# Fitting a two-helix minibinder to an EF-hand protein

A surface that mixes oily side chains with acidic ones poses a chemical problem: a partner must cover the former without stranding the latter away from water or a countercharge. The site considered here, on an EF-hand domain-containing protein from Endopterygota, was such a surface.

Target sequence: MMLRRAFSMFDSTKSGRIEKEKVRTILNTLGHTFDDHELDIMLKAEDTDGSGVLNFDSFFRVASHFQEEDAEALQKELKEAFRLYDKDEKGYIPTSCLREILHALDDQITPDQLDGMIAEIDTDGSGTVDFDEFMEMMTGD

Starting binder, 66 residues: SSSSERRVLRHYFREYFLLPLEKRKELEKAKTEKEREEIRKEYKKKLKKVLRSMFEFLREIRRARQ

Predicted starting complex, target first:
Amino acid sequence: MMLRRAFSMFDSTKSGRIEKEKVRTILNTLGHTFDDHELDIMLKAEDTDGSGVLNFDSFFRVASHFQEEDAEALQKELKEAFRLYDKDEKGYIPTSCLREILHALDDQITPDQLDGMIAEIDTDGSGTVDFDEFMEMMTGD
Amino acid sequence: SSSSERRVLRHYFREYFLLPLEKRKELEKAKTEKEREEIRKEYKKKLKKVLRSMFEFLREIRRARQ
């Protein structure tokens, strides 16, 4: 709700897009603290077409990263999400299953890119991601 | 990688894994097949964007290591 209002205030032409430089101003106006380097890499990552503007979806994704999180609600949602991938309730997801999902979403991802994404998830090289590893990865505790 | 890079990657993984759950919840609210088709198209676009943004981020990390 508050992020929608903030976006609308800075989208004065009602184009549905704001300059990515405005995100810093919005975060400062909302009183959020943020790491400048961290914000910069997220803005670059979201500006995939190099246009210098972000729609609300991209803005929200960046801004929500710096908002205070409800850890209890997040854990509940992540548990539900894990069940979508662990249909047999074995308590783990094979990294091969994750690889298939990522490739199906964007068939232009190279094997090297997929390996890099998998390596960031499967830090011990087990070939599976159990629920505890999934939660550790997702919550950082 | 730096702690900033790890935090950003975590955020994108959260988005990636939570979007199918959001889509399911939106589909449950829909009353017509037309609404369901619009939701499917919208979430397909959202998921593609998250993945592309994550890909660009990983590419930047690899370049910095070269």

All structures and binding effects below were model predictions, and experiments might show otherwise. Each round applied several mutations to the best binder so far, called the reference, so a single mutation could seldom be credited or blamed.

## The opening turns of helix 1

Round 1 combined R10L, K48E and F57L. Binder R10 had hydrogen-bonded to the backbone of target M137 and rested against M138 and G140. On helix 2, K48 had grazed target L105, and F57 had met target I41. Versus the reference, this variant was probably the weaker binder. It could not be placed reliably, leaving the cause uncertain, although a leucine side chain cannot donate arginine's hydrogen bond.

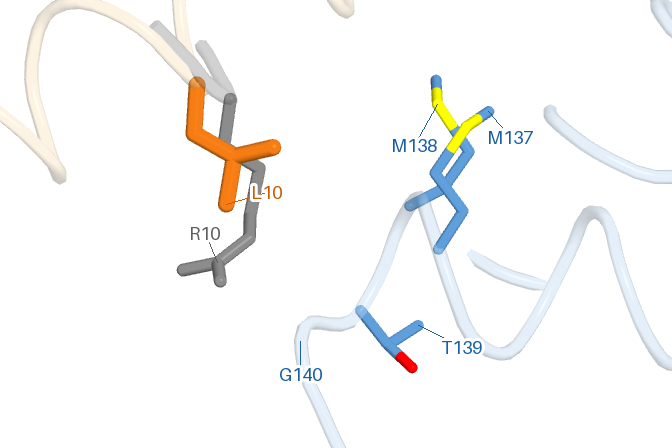
R10L near target M137, M138, T139 and G140, with the old side chain gray, the new one orange and target residues blue. The close-ups each come from a single predicted structure, whose polar contacts are dashed; a bond that most other predictions lack is treated as absent in the text.

Round 2 made S4K, K45R, E56N and L58R. Binder S4 had lain against target E38, K45 had lacked a steady partner, E56 had brushed target A45 and T48, and L58 had touched target M117. The prediction flagged affinity as up, and this variant became the reference. K4 formed a salt bridge with target D35, as R45 did with target D57. N56 hydrogen-bonded to the backbone of target A45, while R58 only skimmed the surface. Pairing the target's acids plausibly helped.

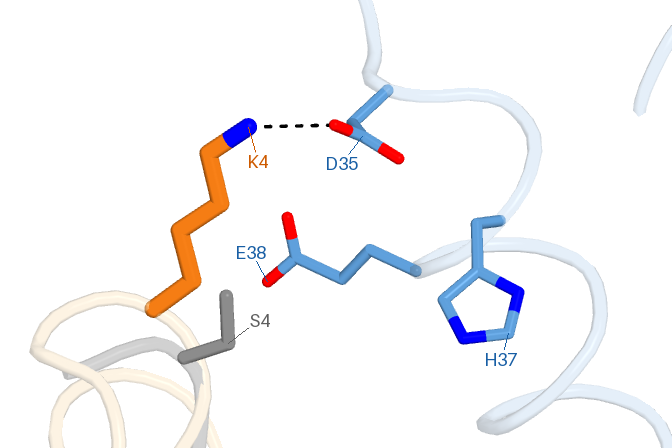
S4K beside target D35, H37 and E38.

Round 3 tested V8Y, L18H and K49Q. Binder V8 had sat against target E38, M42 and H65, L18 against target E77 and L78, and K49 had hydrogen-bonded to target T48 and the E46 backbone. Predicted affinity for the target decreased sharply, and no dependable complex emerged. Tyrosine may have crowded the valine's space, or histidine may have been too polar beside target L78.

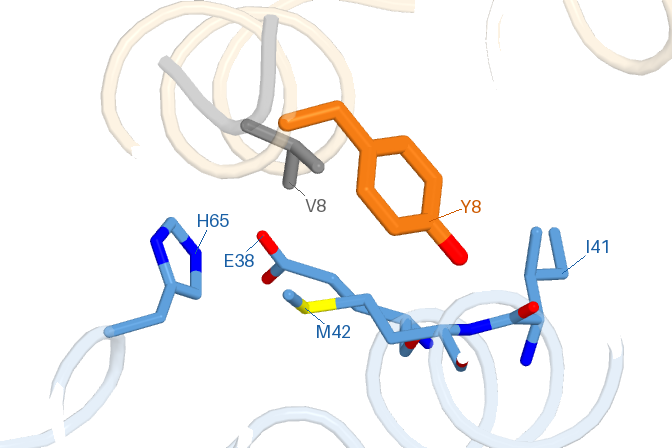
V8Y superimposed on the reference pose, with target E38, I41, M42 and H65.

Round 4 tried K49Q again, now with H11F and K25R. Binder H11 had hydrogen-bonded to target S64 and the R61 backbone, and K25 had paired with target E80. This variant was probably a stronger binder than the reference, and replaced it. F11 nestled among target M42, R61, S64 and H65, R25 bridged to target E77 and E80, and Q49 hydrogen-bonded to target R61. Nonpolar burial and wider charge pairing may have outweighed the lost hydrogen bonds. K49Q was evidently tolerable here, casting suspicion on its companions in round 3.

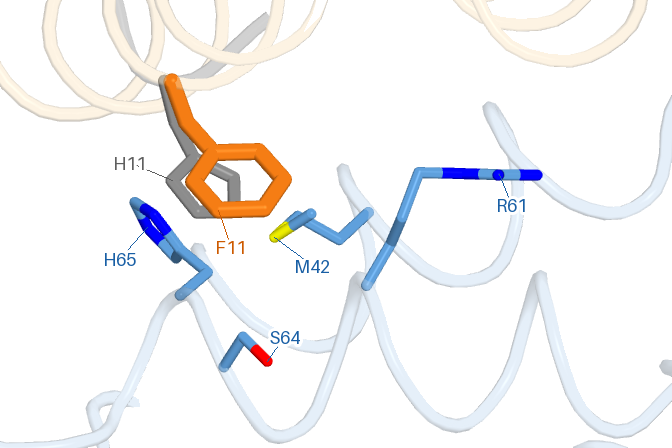
H11F among target M42, R61, S64 and H65.

## The central face of helix 1

Round 5 introduced L9P, L18M and L47Y. Binder L9 had touched target E120, L18 had contacted target E77 and L78, and L47 had leaned on target L105. Computed affinity went steeply down, with no trustworthy binding geometry. Proline was a natural suspect, since it lacks the backbone NH that a helix needs, but either other mutation could have contributed.

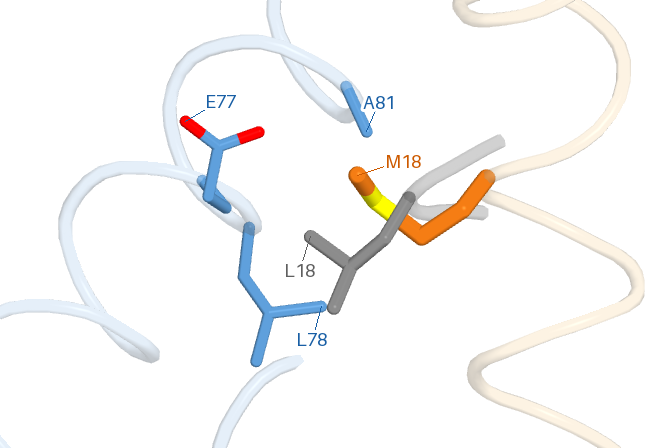
L18M near target E77, L78 and A81.

Round 6 brought V8T, Y16I and L21K. Binder V8 had covered target I41 and M42, Y16 target I101, L102 and L105, and L21 target E80 and L84. The variant's modelled affinity decreased. T8 hydrogen-bonded to target E38 and H65, and K21 made salt bridges with target E77 and E80, but I16 made only glancing contacts. The new polar bonds apparently failed to repay the lost hydrophobic packing.

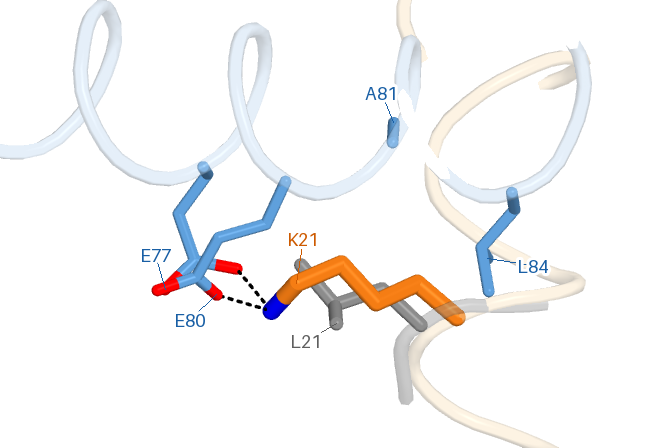
L21K with target E77, E80, A81 and L84.

Round 7 combined F17G, L51F and E60L. Binder F17 had occupied a pocket lined by target Y85, L98, F134 and M138. L51 had touched target L105, and E60 target K44. Against the reference, this was probably a far weaker binder, and its position was unresolved. Glycine would both empty the pocket and loosen the helix, making it a likely contributor.

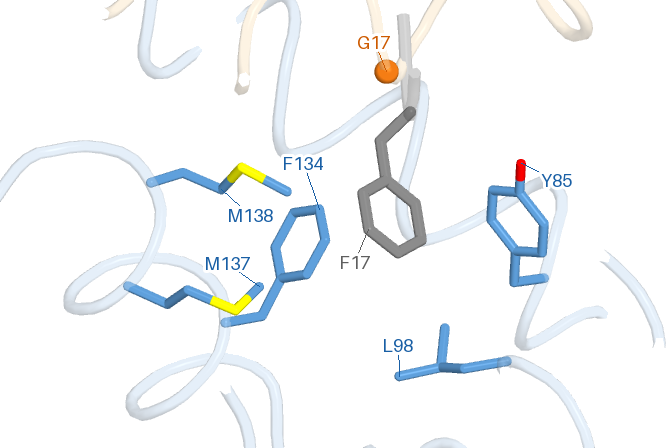
F17G superimposed on the reference pose, with target Y85, L98, F134, M137 and M138.

Round 8 made R7A, R10A and Q49E. Binder R7 had formed a salt bridge with target E38, R10 had hydrogen-bonded to the target M137 backbone, and Q49 to target R61. The prediction marked affinity as sharply down. Both alanines scarcely reached the target. E49 paired with target R61 but also approached the like charge of target D57. Losing both arginines while adding an acid probably suited this acidic surface poorly.

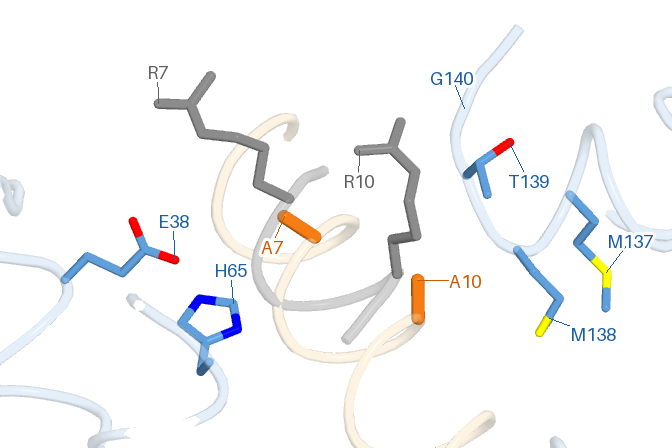
R10A and R7A with target E38, H65, M137, M138, T139 and G140.

Round 9 tested V8P, F17Y and R59L. Binder V8 had rested on target I41 and M42, F17 had filled its hydrophobic pocket, and R59 had made no lasting contact. Expected affinity decreased greatly, and no convincing complex was found. Burying a tyrosine hydroxyl can be costly, but the accompanying proline prevented a clean verdict on it.

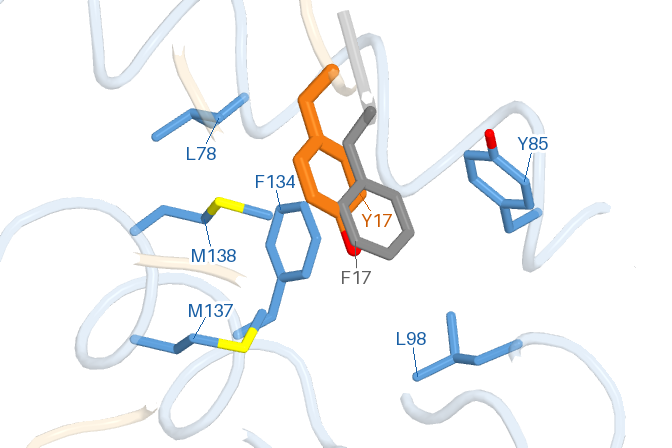
F17Y superimposed on the reference pose, with target L78, Y85, L98, F134, M137 and M138.

## The rim and the flanking helix

Round 10 introduced K4H, R25P and R58K. Binder K4 had paired with target D35, R25 with target E77 and E80, and R58 had lain against target G116. Relative to the reference, the variant was probably much the weaker binder. H4 hydrogen-bonded to target D35 and E38, K58 gained a salt bridge with target E120, and P25 lost touch with the target. Removing charge pairs at both ends of helix 1, perhaps with distortion from proline, seemed to dominate.

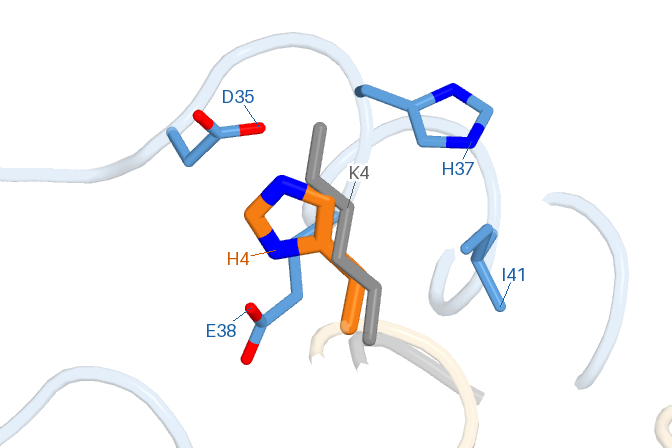
K4H beside target D35, H37, E38 and I41.

Round 11 combined E5D, L9I, P20E and L47M. Binder E5 had grazed target I41, and P20 target L84 and Y85, while L9 had met target E120, and L47 target L105. Predicted affinity went far down. D5 lost its contact and I9 loosened, whereas E20 reached target Y85 and M47 retained target L105. Binder K4 also packed less against target D35, H37 and E38. These modest shifts did not readily explain so large a loss.

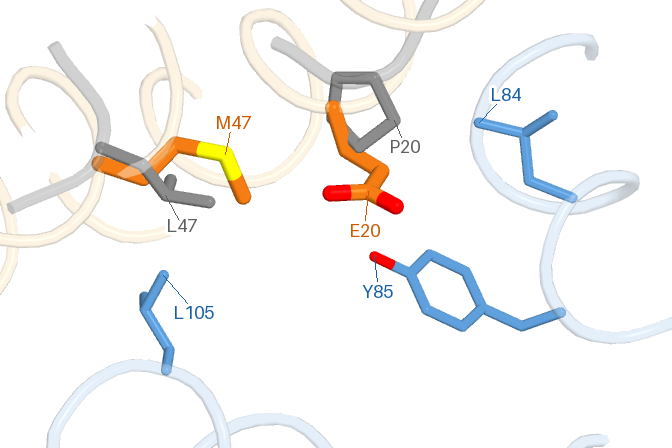
P20E and L47M with target L84, Y85 and L105.

Round 12 repeated E5D alongside F57W and R58S. Binder E5 and F57 had both bordered target I41, the former only lightly, and R58 had touched target G116. Computed affinity decreased markedly, with no reliable placement. Tryptophan may have been too bulky, and aspartate and serine both favor helices less than the residues they replaced.

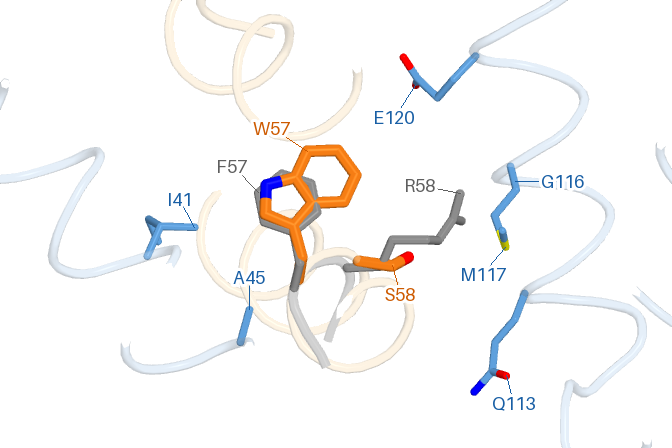
F57W and R58S with target I41, A45, Q113, G116, M117 and E120.

## Around the target's C-terminal methionines

Round 13 made R7Y, R14Y and F17L. Binder R7 had paired with target E38, and F17 had sat in the pocket beside target M138. R14 had paired with target E69, touched L74 and hydrogen-bonded to the M138 backbone. Versus the reference, this was probably a much weaker binder. No credible arrangement emerged, but tyrosines could not preserve the salt bridges, and leucine may have underfilled the pocket.

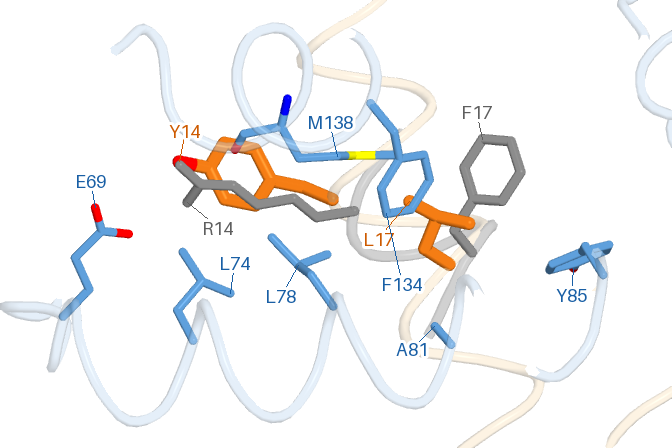
R14Y and F17L superimposed on the reference pose, with target E69, L74, L78, A81, Y85, F134 and M138.

Round 14 tested F13W, F55L and E60Q. Binder F13 had contacted target M117, I121 and M138, F55 had brushed target Q113, and E60 had rested on target K44. The prediction flagged affinity as sharply up, making this the reference. W13 kept the old contacts, added target M137 and hydrogen-bonded to target E120. L55 settled against target I109, Q113 and M117, and Q60 hydrogen-bonded to the target K44 backbone. Tryptophan's broad ring and NH donor plausibly suited a greasy hollow edged by an acid, although all three mutations may have helped.

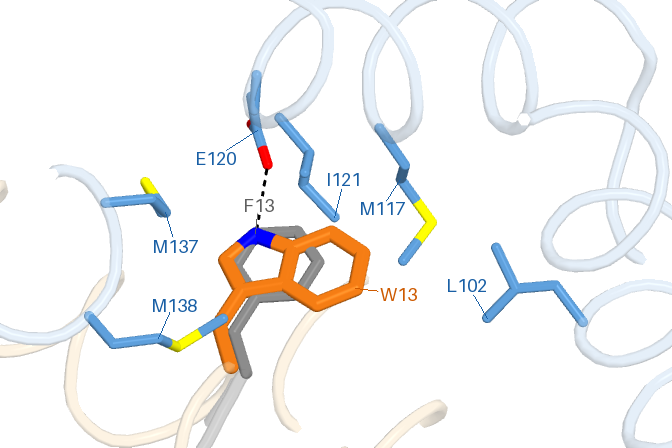
F13W among target L102, M117, E120, I121, M137 and M138.

Round 15 introduced R6Y, R25V, N56D and R58N. Binder R6 had skimmed target D141, and N56 had hydrogen-bonded to the backbone of target K44 and A45. R25 had paired with target E77 and E80, and R58 with target E120. Modelled affinity decreased steeply, and the binding geometry became uncertain. Stripping positive charge while adding aspartate probably undermined attraction to the target.

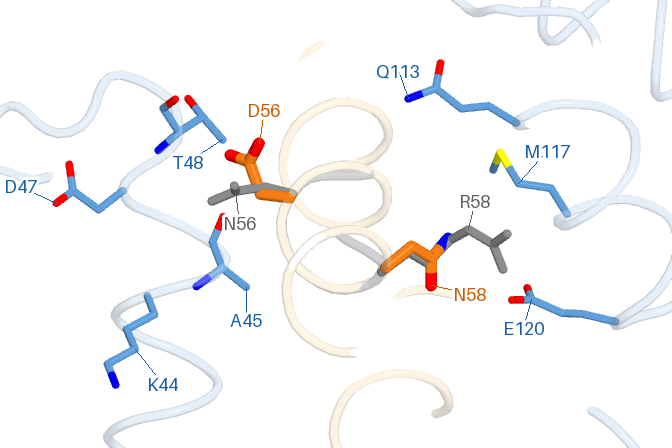
R58N and N56D superimposed on the reference pose, with target K44, A45, D47, T48, Q113, M117 and E120.

Round 16 combined R7Q, Y16W and L21M. Binder R7 had paired with target E38, Y16 had touched target L102, and L21 had spanned target E77, E80, A81 and L84. Compared with the reference, the variant was probably the weaker binder. W16 added target I101 and L105, but Q7 lost the salt bridge, M21 left target E77, and binder R25 no longer paired with target E80. The extra packing apparently did not offset the lost charge pairs.

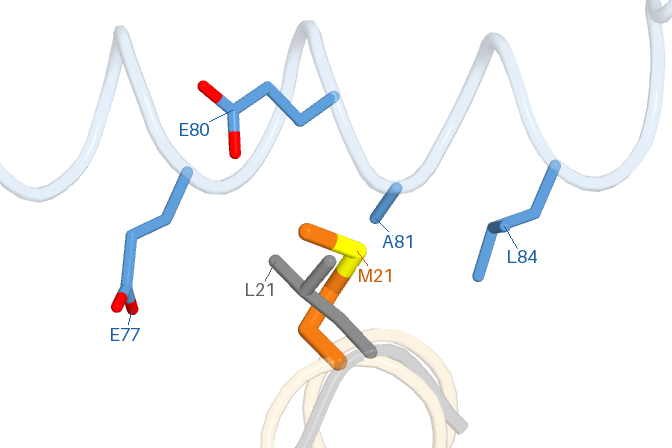
L21M near target E77, E80, A81 and L84.

## The whole interface

The best design was the round 14 variant, which carried S4K, H11F, F13W, K25R, K45R, K49Q, F55L, E56N, L58R and E60Q. It was predicted to bind far better than the starting design, with a confidently modelled interface.

Final binder: SSSKERRVLRFYWREYFLLPLEKRRELEKAKTEKEREEIRKEYKRKLKQVLRSMLNFRRQIRRARQ

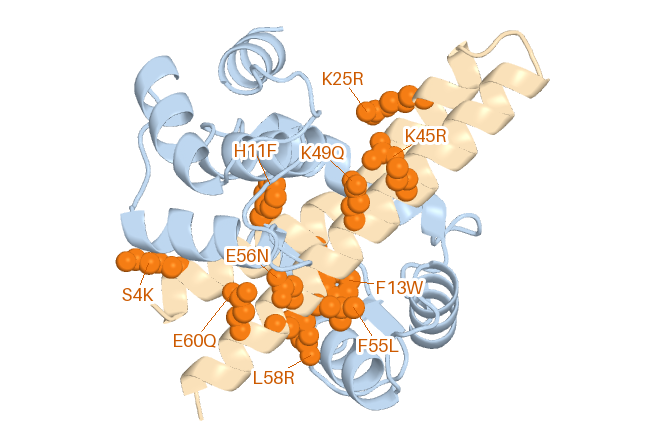
The final complex, with the target pale blue, the binder pale orange and side chains that differ from the start as orange spheres.

The predictions favored a hydrophobic core carried by binder helix 1: phenylalanine at 17 in the pocket by target F134, tryptophan at 13 between the target's methionines and E120, and phenylalanine at 11 by target M42 and H65. Valine at 8, tyrosines at 12 and 16, and leucines at 18 and 21 extended that face. On helix 2, leucines at 47, 51 and 55 covered the region around target L105 and M117.

Around this core, the predictions favored positive side chains: binder K4, R7, R10, R14, R25, R45 and R58 faced target D35, E38, D141, E69, E77/E80, D57 and E120, respectively. Neutral amides at binder 56 and 60 suited the backbone near target K44 and A45. They disfavored variants that removed these arginines, added acids, put proline into helix 1 or replaced F17, though each such change was seen only in combination with others.